The starting design is a 121-residue nanobody directed at the copper chaperone CopZ from Eubacteriales.

Target sequence: MREHAAFIVEEMSCEHCINTIKEKVSRLNGVYEVLVDLEAKRVVVEYDAERLDAETIKDTIEDAGYKVR

Starting nanobody: EVQLVESGGGVVQPGGSLRLSCAASGFTFIPDLMYWYRQAAGIERELIASISRGGIATYVDSVKGRFTISRDNSENTMYLQMNSLRAEDTGLYYCAAYEFRGGEYDVTKYWGQGTLVTVSS

All structures and binding outcomes here are computed, not measured. Numbering runs sequentially along each chain, with no antibody scheme.

The nanobody sits across the target's strands and reaches the neighbouring helices. In CDR3, Y98, F100 and V107 cover a patch formed by target H4, A5, A6, L35, R42 and V44, while binder Y105 extends to target E55. CDR1 meets target L35, D37 and R42, and CDR2 gathers around target E39. Framework Y37 and CDR3's K109 both engage target E33.

## Round 1: position 100

Does F to D at position 100 do anything to binding at all?

Prediction: Yes, it weakens it. Binder F100 lies against target A6, R42 and V44, whereas the aspartate variant has no reliable pose. A possible attraction to R42 apparently cannot replace the ring's nonpolar surface. F100 stays.

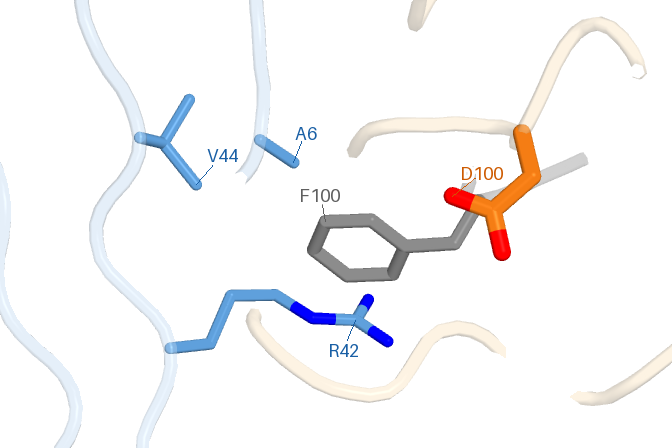
F to D at position 100, with the old side chain gray, the new one orange and target A6, R42 and V44 blue. In every panel, a dashed line is a polar contact in that particular model; the text follows the consensus of the predictions, so the two can differ.

## Round 2: position 98

Should Y to H at position 98 be considered a gain-of-binding variant?

Prediction: No, it loses binding. The CDR3 tyrosine spans target H4, L35 and V44, and with histidine the binder's placement becomes uncertain. The smaller, more polar ring probably covers this patch less well, and Y98 stays.

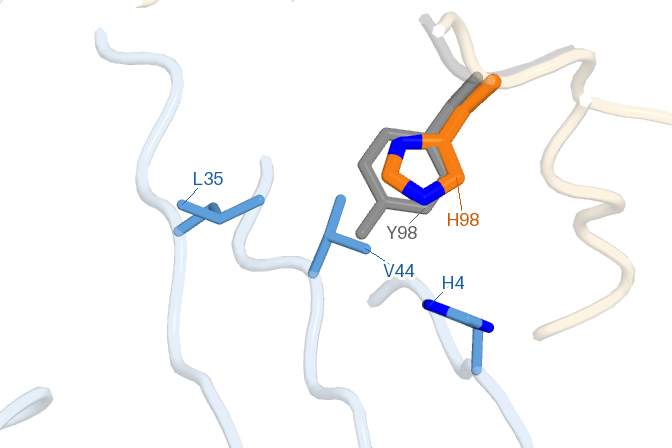
Y to H at position 98, with target H4, L35 and V44.

## Round 3: position 56

Would I to L at position 56 leave the nanobody binding any differently from the running best?

Prediction: No, essentially no differently. In CDR2, isoleucine rests against target E39, while leucine only grazes it. That packing seems to contribute little, and I56 is retained.

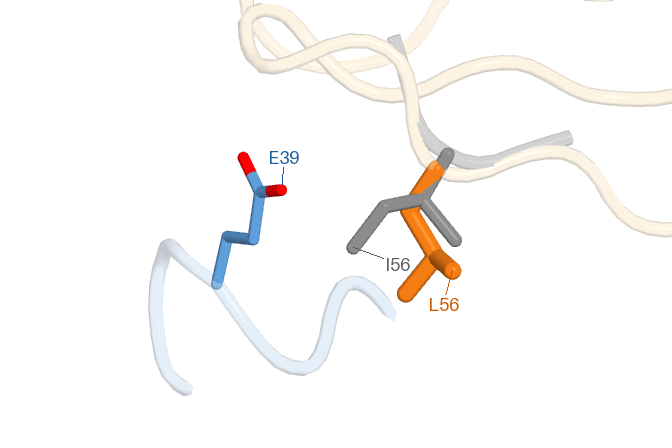
I to L at position 56, beside target E39.

## Round 4: position 107

Could you tell me whether V to W at position 107 improves affinity?

Prediction: No, affinity drops sharply. The CDR3 valine fits against target H4, A5 and A6, but the tryptophan variant finds no convincing fit. Its double ring is probably too bulky so close to the strand. V107 stays.

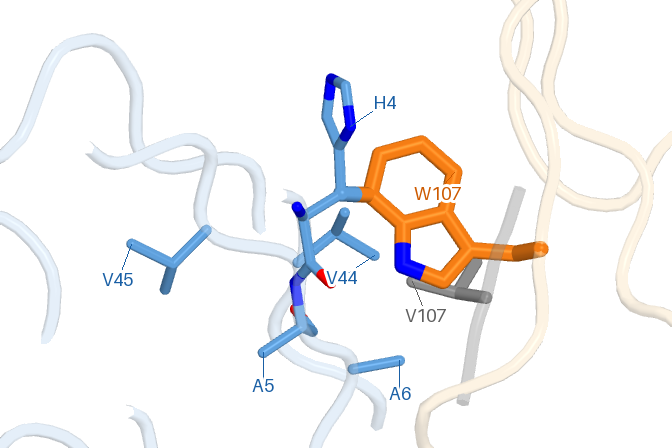
V to W at position 107, with target H4, A5, A6, V44 and V45.

## Round 5: position 101

Does R to G at position 101 have any effect on binding?

Prediction: Yes, it strengthens it. Neither residue makes a lasting contact with the target, so contacts do not explain the gain. Glycine may let CDR3 bend more comfortably. This variant becomes the running best.

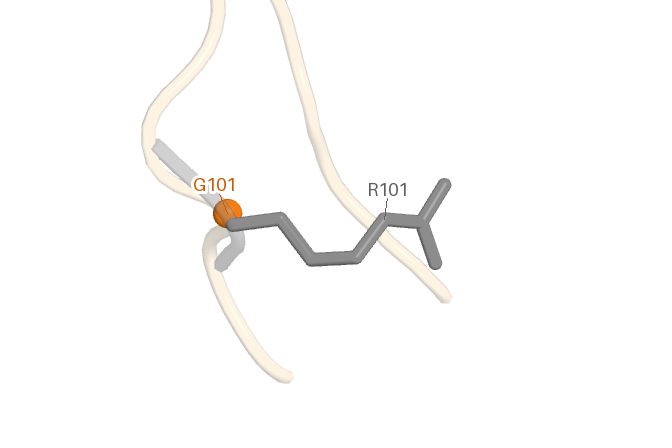
R to G at position 101, with no target residue near enough to draw.

## Round 6: position 54

Does G to R at position 54 count as a gain-of-binding substitution?

Prediction: No, binding is neutral. The CDR2 glycine's backbone hydrogen bond to target E39 gives way to arginine packing against that residue, with no salt bridge. Binder D32 also loses its salt bridge to target R42. The changes may offset one another, and G54 stays.

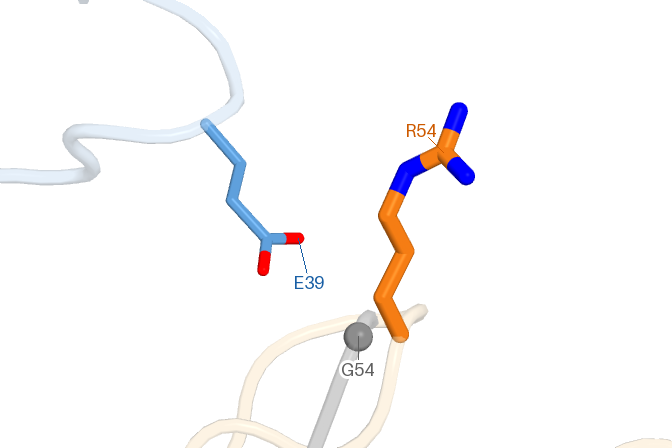
G to R at position 54, beside target E39.

## Round 7: position 53

Would R to H at position 53 make the nanobody bind any differently?

Prediction: No, much the same. Both residues merely brush target E39 from CDR2, which suggests that arginine's charge does little here. R53 is retained.

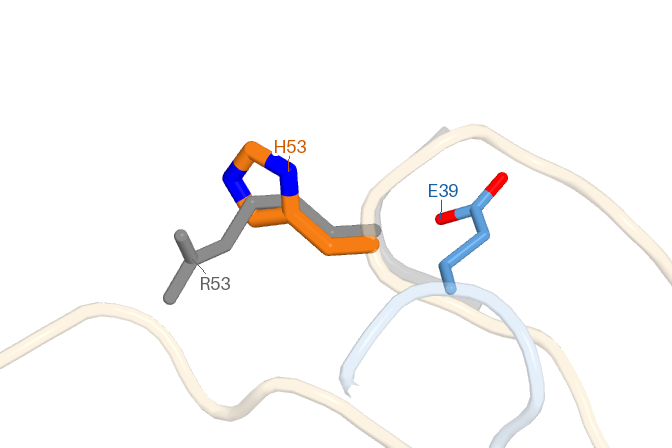
R to H at position 53, near target E39.

## Round 8: position 107

May I ask whether V to I at position 107 improves affinity?

Prediction: No, affinity drops. Isoleucine keeps valine's contacts with target H4, A5 and A6 and adds V44, so lost contacts are not the explanation. Taken with the tryptophan result, this suggests a tight space where even one extra carbon is awkward. V107 stays.

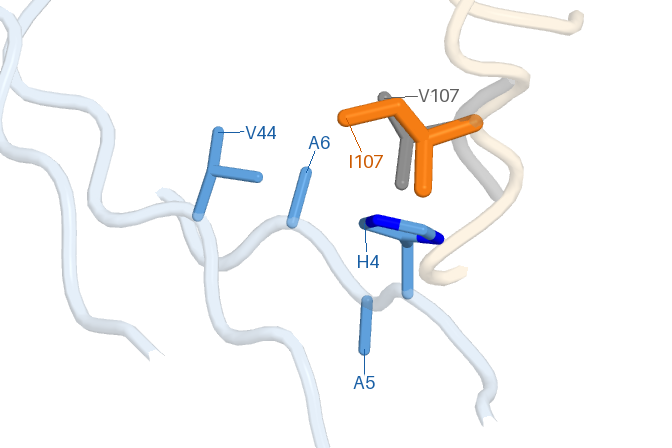
V to I at position 107, with target H4, A5, A6 and V44.

## Round 9: position 107

Does V to E at position 107 do anything to binding?

Prediction: Yes, it weakens it greatly. Valine's fit along target H4, A5 and A6 gives way to an uncertain pose. Glutamate is longer and would probably bury a charge without a good partner. The running best keeps valine.

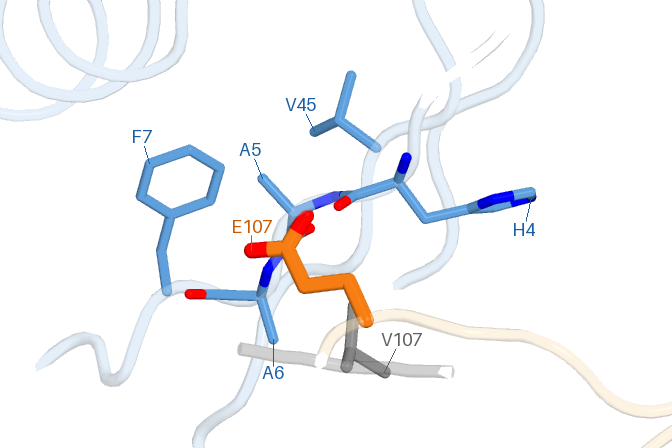
V to E at position 107, laid onto the earlier design's pose, with target H4, A5, A6, F7 and V45.

## Round 10: position 35

Should Y to R at position 35 be considered a gain-of-binding variant?

Prediction: No, it loses a great deal of binding. In CDR1, binder Y35 leans on target L35, and the arginine variant cannot be placed reliably. A charged group is likely a poor match for that hydrophobic leucine. The substitution is dropped.

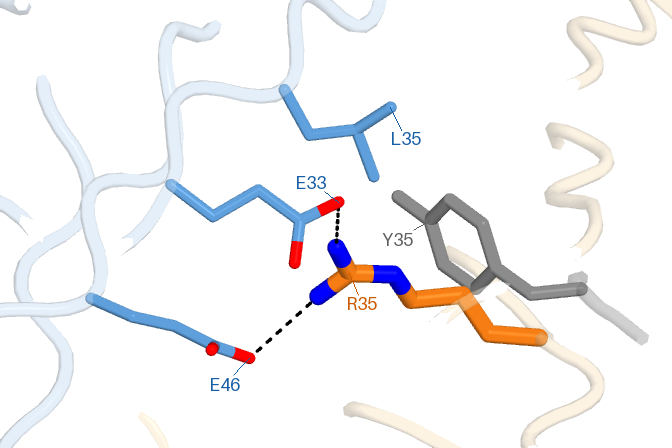
Y to R at position 35, with target E33, L35 and E46.

## Round 11: position 100

Would F to R at position 100 leave binding any different from that of the running best?

Prediction: Yes, far weaker. Phenylalanine covers target A6, R42 and V44, while arginine yields no dependable pose. Repulsion from R42 may contribute, but since aspartate also fares badly, the position probably needs a nonpolar surface. F100 stays.

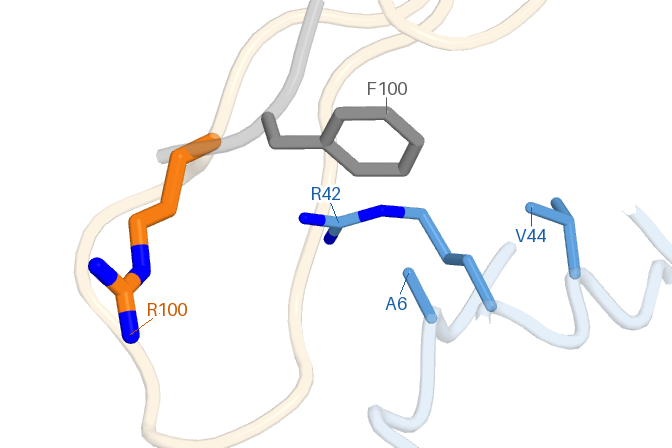
F to R at position 100, with target A6, R42 and V44.

## Round 12: position 56

Could you say whether I to V at position 56 improves affinity?

Prediction: No, affinity is steady. In the running best, isoleucine now only skims target E39, and valine does likewise. As with leucine, the exact shape seems unimportant at this edge of the interface. I56 stays.

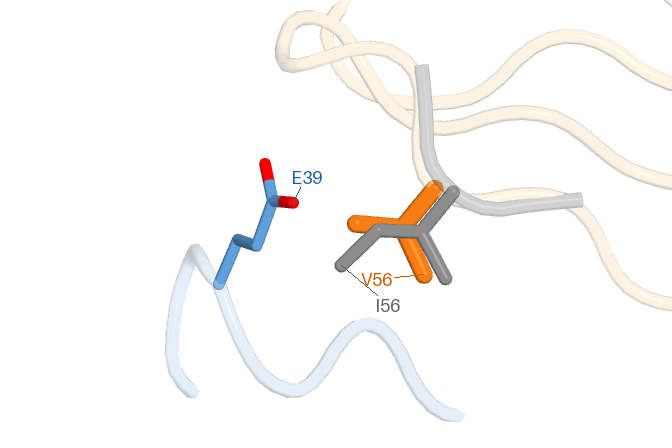
I to V at position 56, near target E39.

## Round 13: position 32

Does D to S at position 32 change binding at all?

Prediction: Yes, it strengthens it. This CDR1 position trades a salt bridge with target R42 for a hydrogen bond to target D37. The binder's aspartate lies close to D37 in the starting design, so neutral serine may relieve repulsion between the acids. S32 joins G101 in the running best.

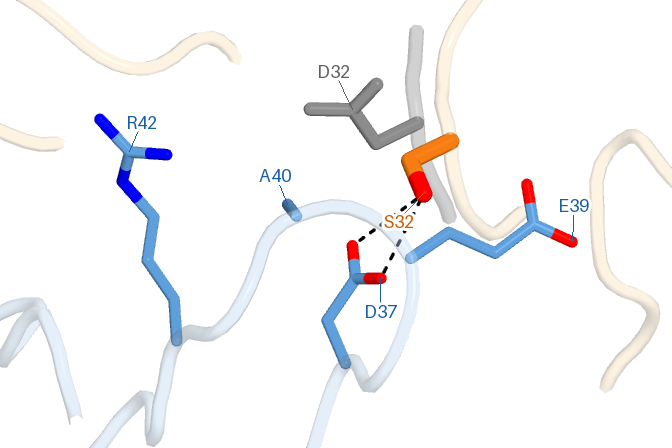
D to S at position 32, with target D37, E39, A40 and R42.

## Round 14: position 33

Is L to P at position 33 a gain-of-binding substitution?

Prediction: No, it loses binding. Both residues sit against target D37, so the contacts leave the loss unexplained. Proline restricts the backbone and removes an amide hydrogen, which may disturb CDR1. Leucine stays.

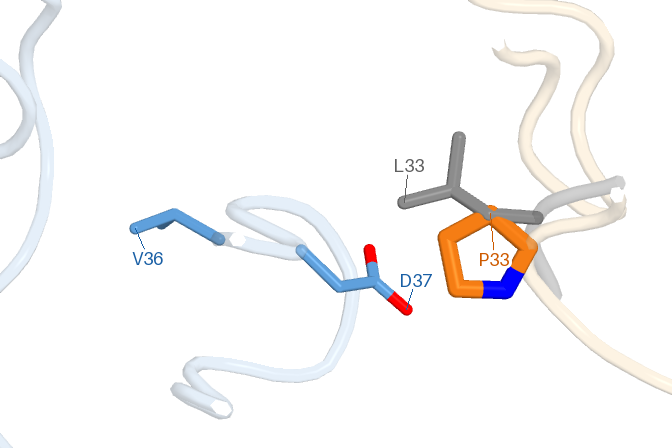
L to P at position 33, with target V36 and D37.

## Round 15: position 35

Would Y to M at position 35 leave the nanobody binding any differently?

Prediction: Yes, more strongly. Methionine keeps tyrosine's contact with target L35, which binder L33 and framework L47 now also reach. Binder F100 gains contact with target D37, although S32 loses its hydrogen bond there. Slimmer than tyrosine and, unlike arginine, nonpolar, methionine may let the surfaces settle closer. It is carried forward.

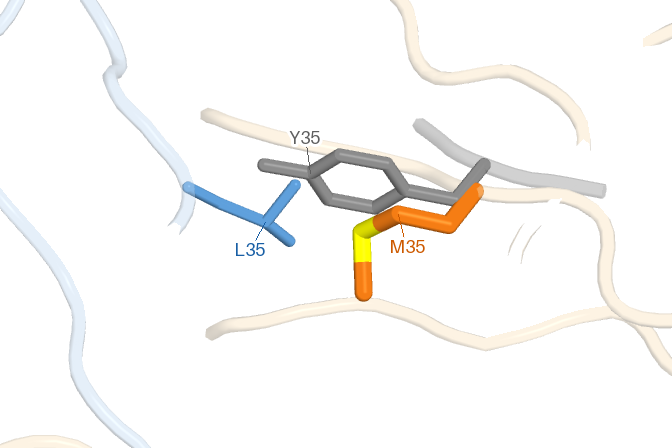
Y to M at position 35, beside target L35.

## Round 16: position 33

Could you tell me whether L to Y at position 33 improves affinity?

Prediction: No, affinity drops. Tyrosine touches target L35 and D37 as leucine does, but binder L47 loses target L35, and binder F100 loses target D37 and A40. The ring may hold these neighbours away. Together with the proline result, this suggests that leucine's shape matters, and it stays.

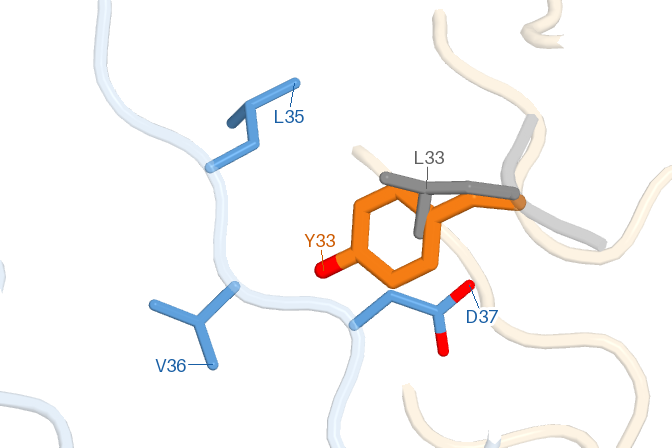
L to Y at position 33, with target L35, V36 and D37.

## Round 17: position 105

Does Y to V at position 105 do anything to binding?

Prediction: Yes, it weakens it. The CDR3 tyrosine lies against target A5, F7, A54 and E55, hydrogen-bonds to E55 and pairs its backbone with that of target A6. Valine keeps only the A5 and F7 contacts, probably being too short to bridge strand and helix. Binder V107 also loses target V44, and separating binder E104 from the like-charged E55 apparently does not compensate. Y105 stays.

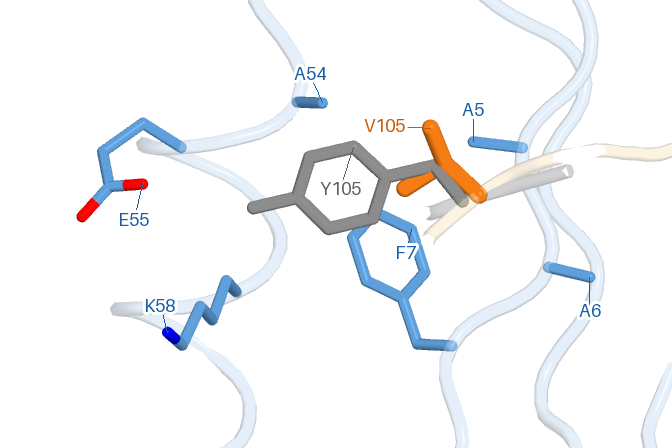
Y to V at position 105, with target A5, A6, F7, A54, E55 and K58.

## What the predictions favor

The overall best design combines D to S at position 32, Y to M at position 35 and R to G at position 101. It is predicted to bind far better than the start, with a confidently modelled interface.

Final nanobody: EVQLVESGGGVVQPGGSLRLSCAASGFTFIPSLMMWYRQAAGIERELIASISRGGIATYVDSVKGRFTISRDNSENTMYLQMNSLRAEDTGLYYCAAYEFGGGEYDVTKYWGQGTLVTVSS

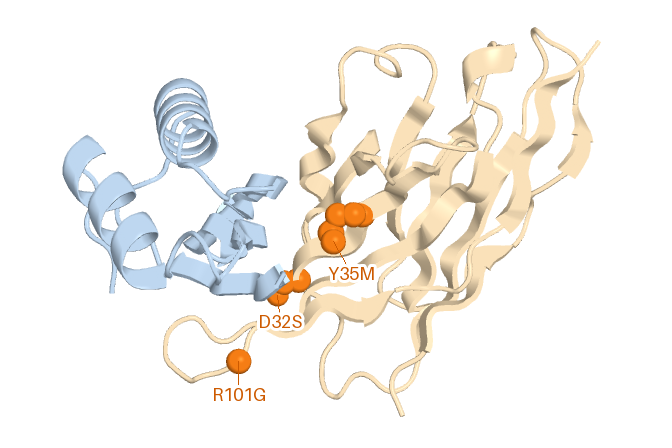
The final complex, with the target pale blue, the binder pale orange and the side chains that differ from the start as orange spheres.

The predictions favor a closely fitted, largely nonpolar cover over the target's strands. CDR3 carries much of it, with aromatic Y98 and F100, a small valine at 107, and Y105 reaching the helix. Binder L33, M35 and L47 surround target L35. Binder Y37 and K109 make polar contacts with target E33, as S52 does with target E39, though these positions are untested.

Around this core, the predictions prefer a small neutral residue at binder position 32 and glycine at 101, and are indifferent to the substitutions tried at 53, 54 and 56. They argue against charge at 35, 100 or 107, extra bulk at 107, proline or tyrosine at 33, and smaller replacements for the tyrosines at 98 and 105.